The target is acyl-CoA thioesterase.

Target sequence: MSFQVEIPVRFADVDAAGIVYYPRLLHICHQAFEELYQQRGPVPYHQWCQEARLGFPTRRLEADFQAPVQHAGPVTVEVTTSQLGNSSVCFHFVGRQNSLEDDTPRKCFSVCAWKVCVDIDQFEATPIPDDVRAVLQSIEVPS

Starting binder sequence: GSLLFLLLEALQEFFAKDEFPKKKGGDPVTIIFRFPDDEQAKLFKRAAKVIKEEFGVDIEVELR

Backbone model:
């Protein structure tokens, strides 16, 4: 129903207190998005953009930071979709990290990115191709 | 890197480099950040003010 990926937390991602800089969490979400393409897409995202001349720019981004992510282990990012339309889709990213003390996953952030499939030469909305649509449907949940 | 630089880099990934930051008068984008504590919200509000002044992009920062 969903896609999950473990993203390592690197020393370069953290401040002096060992807490991941909040903008890096957005980067982690984008890595999870590209990993979805890598593992389930027709080709890697960069190749899709370069060869099909399509892209998924974001029109709306909401990030809800709920607990700090620490330099303590990887972040598991769960990726789902909702509101799948002809050219648009909402991506949901939920990041969890195990607590060092009790090994229990803690929800650290959630990010919603409303993306539109576009022709990157014209920057006009275009239908999501069937092969990509099938991937997005495979991880779709009710909104 | 500063908070501003890190934030701009991350947003460019989400909005595609060629579209972000957009000049004033382009299609608006909606960006909302919610924080559990006031300290981080204040830091992001300062960065959001610079991004608004330099690029005309509105970023709403909220405290949960």
């Amino acid at each position: 129903m969903s896609f999950q990926v473990e993203i390592p937390v690197r020393f370069a991602d953290v401040d002096a207190a060992g807490i991941v800089y909040y903008p890096r969490l957005l980067h982690i979400c984008h890595q999870a998005f590209e990993e979805l393409y890598q593992q389930r897409g027709p080709v890697p995202y960069h190749q899709w953009c370069q060869e099909a001349r399509l892209g998924f720019p974001t029109r709306r981004l909401e990030a809800d930071f709920q607990a700090p992510v620490q330099h303590a282990g990887p972040v598991t990012v769960e990726v789902t979709t909702s509101q799948l339309g002809n050219s648009s889709v909402c991506f949901h990213f939920v990041g969890r990290q195990n607590s060092l003390e009790d090994d229990t996953p803690r929800k650290c952030f959630s990010v919603c990115a409303w993306k539109v499939c576009v022709d990157i030469d014209q920057f006009e909305a275009t239908p999501i191709p069937d092969d990509v649509r099938a991937v997005l449907q495979s991880i779709e949940v009710p909104s | 890197g500063s908070l501003l630089f890190l934030l701009l880099e991350a947003l460019q990934e989400f909005f595609a480099k060629d579209e972000f930051p957009k000049k004033k008068g382009g299609d608006p984008v909606t960006i909302i950040f919610r924080f559990p504590d006031d300290e981080q919200a204040k830091l992001f509000k300062r960065a959001a003010k610079v991004i608004k002044e330099e690029f005309g992009v509105d970023i709403e920062v909220e405290l949960r």

All structures and binding outcomes here were predicted by computation, and none was measured.

The first trial made the binder mutations L3W and E13D, both in the first helix, and the variant was predicted to associate less readily than the starting design, which remained the running best. L3 had rested on target P23, whereas the tryptophan lay against target D15 and Y21. E13 had touched target H27 and H30, hydrogen bonding to H27, while the shorter aspartate formed a salt bridge with target R24. Either change could have been responsible.

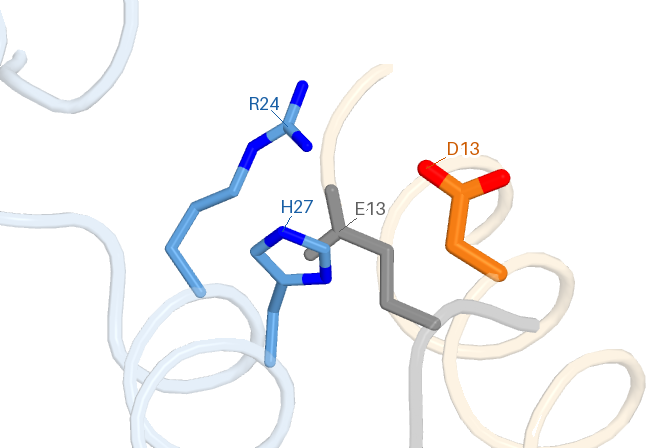
E13D near target R24 and H27, with the old binder laid onto the new pose, the old side chain gray, the new one orange and target residues blue. The close-ups each come from a single predicted structure, whose polar contacts are dashed; only those that persist from model to model count as bonds in the text.

Trial 2 evaluated L7Q in the same helix, and the prediction was unfavorable. The polar glutamine kept leucine's contact with target P23 and added Y21, but the binder shifted. Its L3 and L6 left target P23, and its A10 left target L26. New contacts from binder L11, E13 and E19 apparently did not repay that lost nonpolar packing.

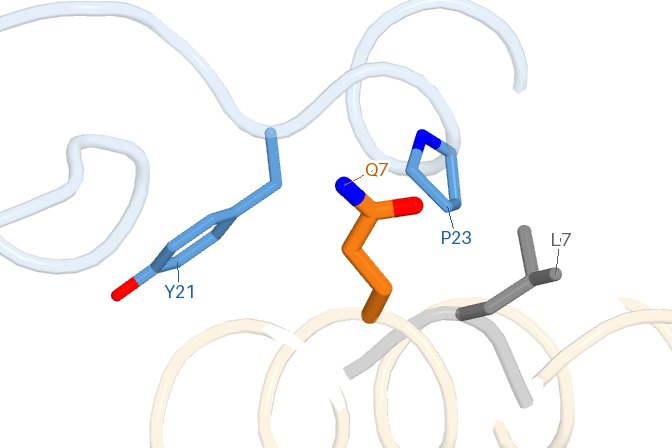
L7Q near target Y21 and P23, with the old binder laid onto the new pose.

L3E and F15R, paired in trial 3, probably impaired binding, according to the prediction. In the first helix, L3 had touched target P23, and F15 target T58 and L61. Charged groups are costly to bury against such surfaces, a plausible explanation, although the variant could not be placed reliably.

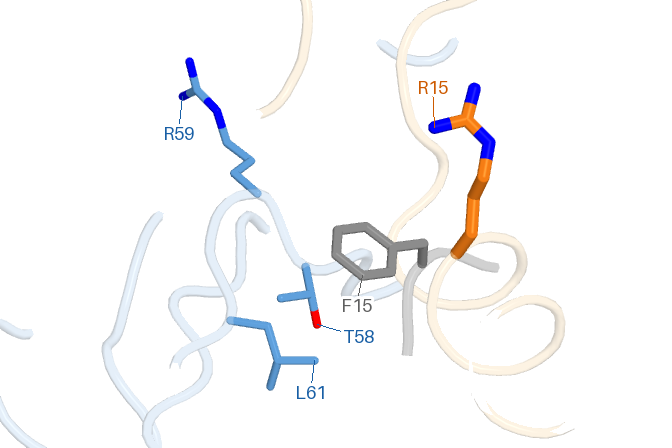
F15R near target T58, R59 and L61, with the variant laid onto the earlier pose.

Trial 4 put F44L in the binder's second helix, and predicted affinity fell sharply. The phenylalanine had sat against target Y22 and P23. Leucine is also hydrophobic, but branched instead of flat, and may have fitted poorly. No dependable pose emerged to show how.

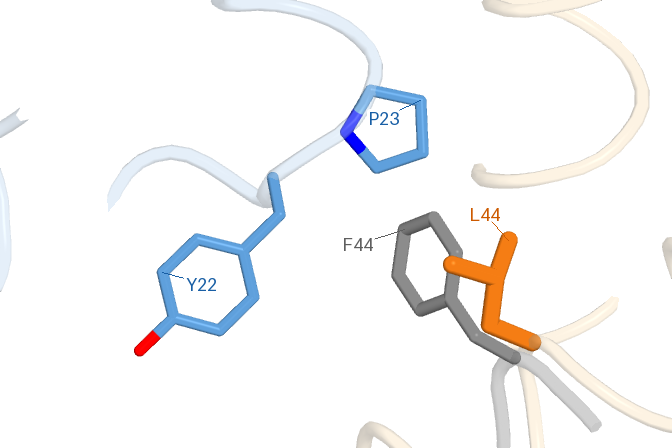
F44L near target Y22 and P23.

The loop variant E19R, in trial 5, was predicted to associate less readily than the running best. Glutamate had lain against target P57 and F123, while the oppositely charged arginine found no lasting partner. The binder also shifted, drawing its L3 and L6 off target P23 as L11 moved on, so the cost may have spread beyond the loop.

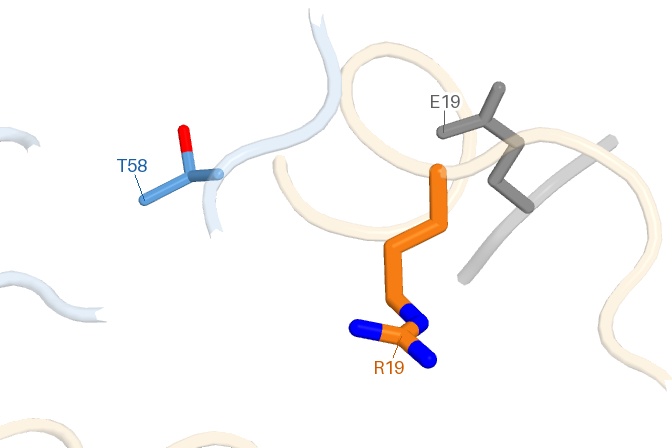
E19R near target T58, with the old binder laid onto the new pose.

Trial 6 tested R34K in the binder's first strand, and the computed effect was unfavorable. R34 had formed a salt bridge with target E62, leaned on D64 and made backbone hydrogen bonds with A63 and F65. Lysine left the pose uncertain, suggesting that positive charge alone could not replace arginine's reach and broad hydrogen-bonding tip.

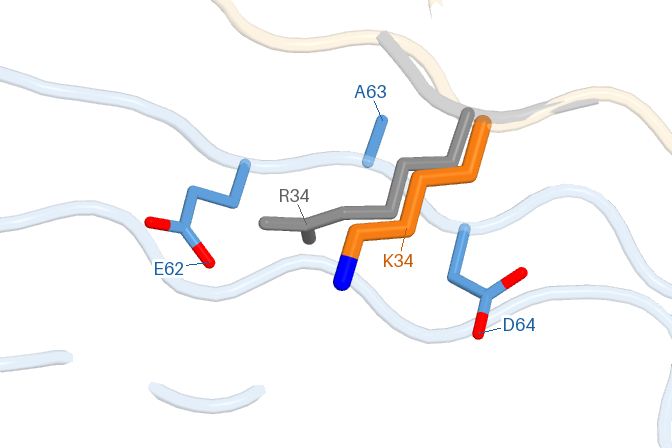
R34K near target E62, A63 and D64.

In trial 7, E9I and R64H were predicted to impair binding. Binder E9, in the first helix, had only grazed target R24, and isoleucine made no stable contact. At the binder's end, histidine replaced a salt bridge to target D64 with hydrogen bonds to D64 and the F65 backbone. The lost charge pair may have mattered, as may a shift that took binder L3 and L6 off target P23.

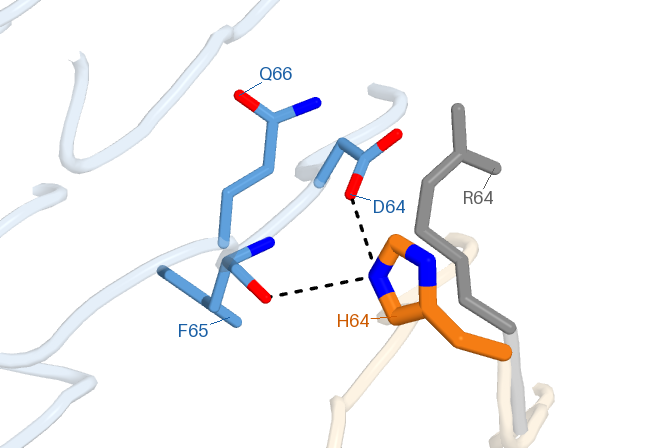
R64H near target D64, F65 and Q66.

With T30Q and R64N in trial 8, modelled affinity decreased. Glutamine preserved the strand's backbone hydrogen bonds to target R59 and L61 but lost threonine's contact with R60. Asparagine reduced the salt bridge with target D64 to a hydrogen bond, and the pose shifted. Both replacements of binder R64 thus lost a charge pair, though neither was tested alone.

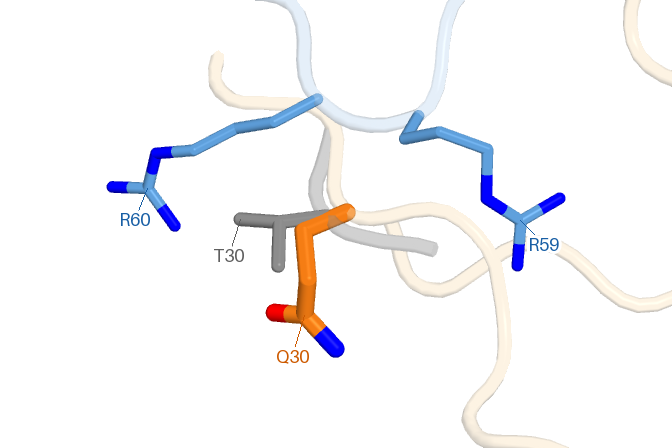
T30Q near target R59 and R60.

Trial 9 combined F15W and P36E, giving a variant expected to associate far less readily than the running best. Binder F15 had contacted target T58 and L61, and the loop residue P36 had rested on target F65. A bulkier ring or the loss of proline's rigidity could have disturbed the fit, but the pose was too uncertain to tell.

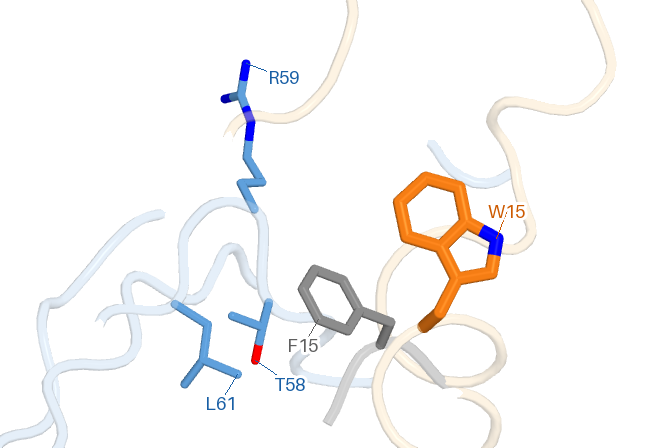
F15W near target T58, R59 and L61, with the variant laid onto the earlier pose.

Trial 10 evaluated K17M with F44A, and the prediction was favorable, making this the running best. Position 17, in the first helix, had no steady contact before or after. Alanine at 44 kept target Y22 but gave up P23. Meanwhile binder L3 gained target Y21 and Y22, and binder F33 reached Y22 as Q40 left it. A much smaller side chain may have let its neighbors settle around the tyrosine in a way leucine had not, but neither mutation can be credited separately.

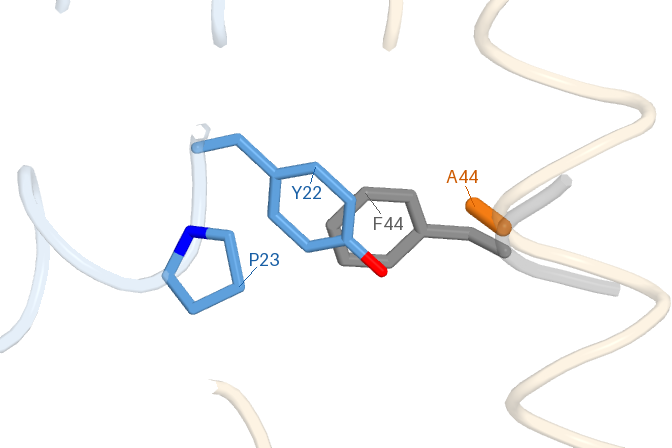
F44A near target Y22 and P23.

F15V, added to K17M and F44A in trial 11, was predicted to impair binding severely. The phenylalanine had spanned target T58, R59 and L61, and the variant had no reliable placement. Valine is shorter and less suited to a helix. Together with the paired arginine and tryptophan trials, this suggested a preference for phenylalanine's particular shape.

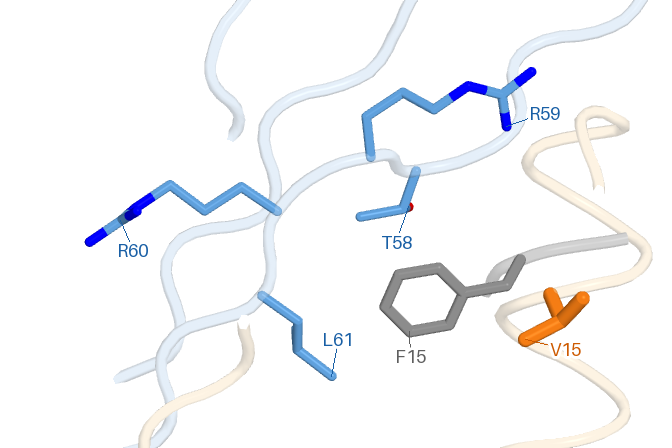
F15V near target T58, R59, R60 and L61, with the variant laid onto the earlier pose.

Trial 12 made L7Q on the design carrying K17M and F44A, and predicted affinity increased, so all three were carried forward. Leucine had touched only target P23, while glutamine also reached Y22. The pose shifted, costing binder L3 and L6 their contacts with target P23, and L3 its contact with Y22. In return, binder L11 met target Y22, and binder A10 gained contact with target R24 and a backbone hydrogen bond to H27. The mutation had been unfavorable in trial 2, so its value depended on the surrounding sequence, perhaps on room opened by A44.

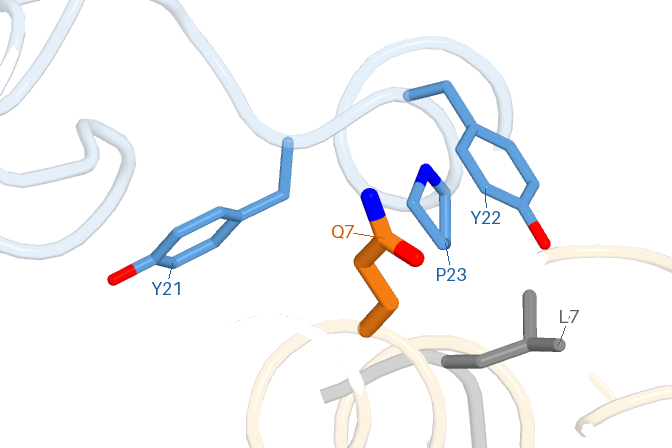
L7Q near target Y21, Y22 and P23, with the old binder laid onto the new pose.

The I32F and F33V variant of trial 13 was predicted to associate far less readily than the running best. In the binder's strand, F32 kept the backbone bonds to target L61 and A63 and added contact with R60. V33 retained target Y22 and F65 but lost L26 and A63, which the ring had reached. Backbone bonds from binder E19 to target T58 and from binder T30 to target R59 also disappeared. Thinner packing and frayed strand pairing were both plausible causes.

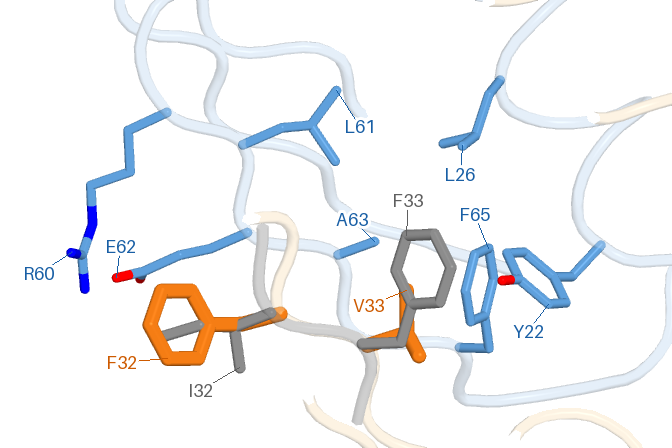
I32F and F33V near target Y22, L26, R60, L61, E62, A63 and F65.

Trial 14 assessed R34Q with P36G, and the computed effect was strongly unfavorable. Glutamine maintained the strand's backbone bonds but lost the salt bridge to target E62. Binder P36 had only brushed target F65 and Q66, and glycine still brushed F65. The missing charge pair, a more flexible loop or both could explain the drop.

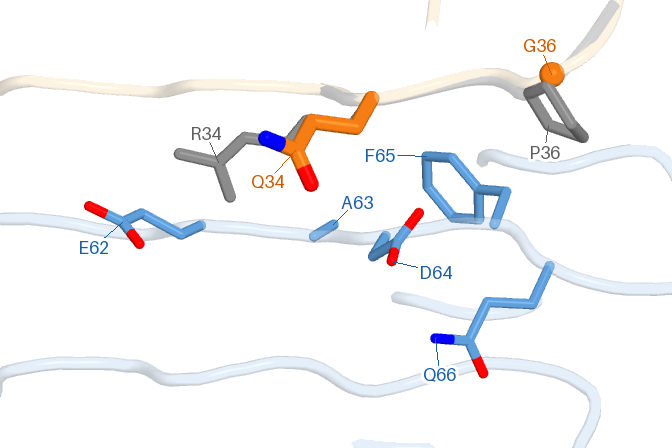
R34Q and P36G near target E62, A63, D64, F65 and Q66.

T30I and I32V, in trial 15, probably weakened binding, going by the prediction. V32 reproduced isoleucine's backbone bonds and its contact with target E62. I30 kept the backbone bond to target L61 but lost the one to R59, along with the contact with R60. The visible losses pointed to position 30, without isolating it.

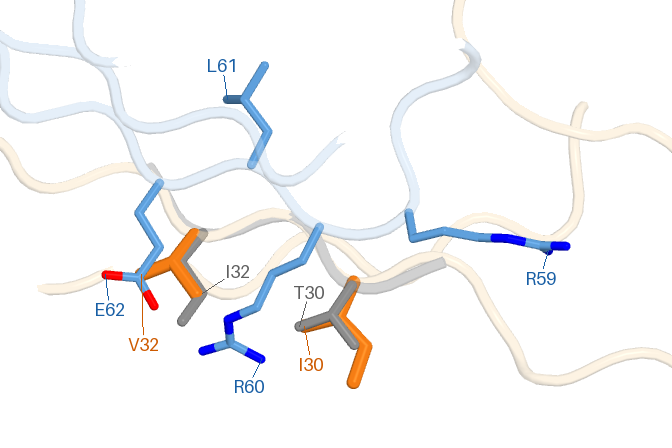
I32V and T30I near target R59, R60, L61 and E62.

Trial 16 placed K23L in a binder loop, and computed affinity decreased. Lysine had had no regular partner, whereas leucine nestled against target R59, V118 and F123. Binder F20 and V29 also gained contacts, but binder F14 left target L61 and binder E19 lost its hydrogen bond to target Y45. The new packing seemingly displaced more valuable interactions.

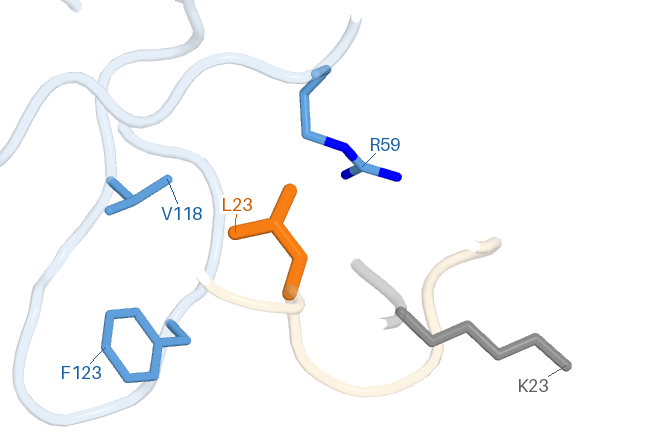
K23L near target R59, V118 and F123, with the old binder laid onto the new pose.

Trial 17 changed the first helix with E13Q and M17L, and the variant was expected to associate much less readily. Leucine preserved the contact that M17 by then made with target H30. Neutral glutamine turned the salt bridge with target R24 into a hydrogen bond, while binder A10 lost target R24 and binder E19 lost target Y45. The charge may have been important, though leucine could also have contributed.

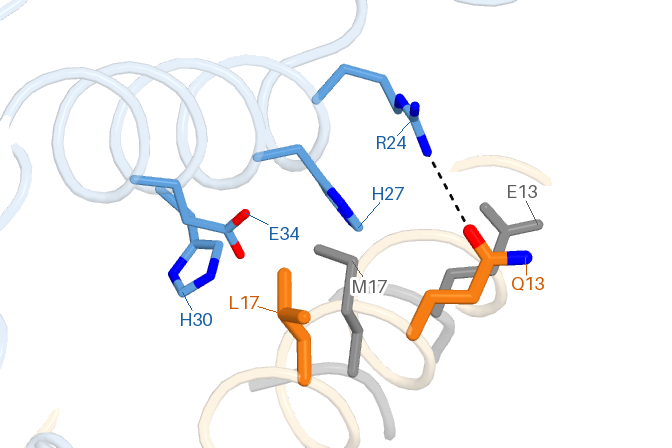
E13Q and M17L near target R24, H27, H30 and E34.

Trial 18 evaluated L3E with R34Y, and the prediction was unfavorable. Glutamate gave up the helix's contact between position 3 and target Y21. Tyrosine kept the strand's backbone bonds and contact with target D64, but not the salt bridge to E62. A new salt bridge between binder D18 and target K115 apparently did not compensate.

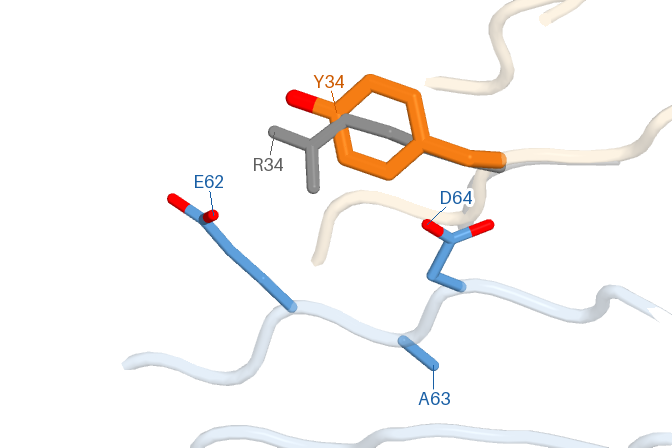
R34Y near target E62, A63 and D64.

The best design overall came from trial 12 and carried L7Q, K17M and F44A. It was predicted to bind far better than the starting design, with a confidently modelled interface.

Final binder sequence: GSLLFLQLEALQEFFAMDEFPKKKGGDPVTIIFRFPDDEQAKLAKRAAKVIKEEFGVDIEVELR

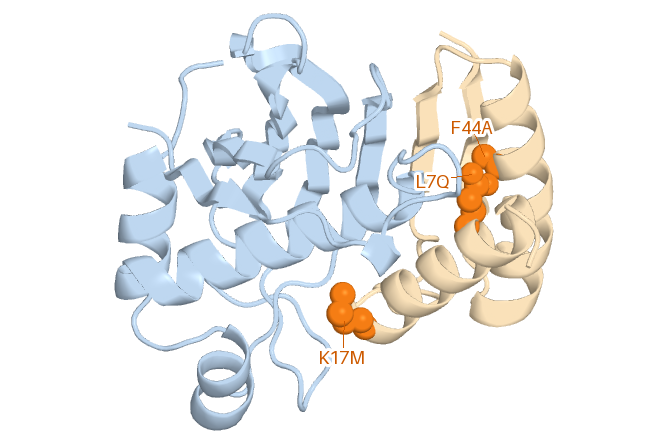
The whole final complex, with the target pale blue, the binder pale orange and side chains that differ from the start as orange spheres.

For this target, the predictions favored a binder strand whose positions 30, 32 and 34 paired backbone to backbone with target R59, L61, A63 and F65. Its preferred side chains were threonine at 30 against target R60, a large aromatic at 33 among target Y22, L26, A63 and F65, and arginine at 34 opposite target E62. Beside the strand, binder L3, L6, A10 and L11 offered nonpolar surfaces to target Y21 through R24, acidic E13 paired with target R24, and binder F14 covered target L26, H27 and L61. In the loop, binder E19 hydrogen bonded to target Y45 and T58. Small A44 was favored in company with M17, and Q7 only once both were present.

The predictions argued against replacing binder R34, even with lysine, reversing the charge at 19, or putting leucine at 23 or 44. They also favored keeping binder F15, although it was not among the final design's main contacts. Evidence at binder positions 3, 13, 30, 32, 33, 36 and 64 came only from paired mutations and was less certain. Extra contacts were not in themselves an advantage, particularly when they came at the expense of strand pairing or established salt bridges.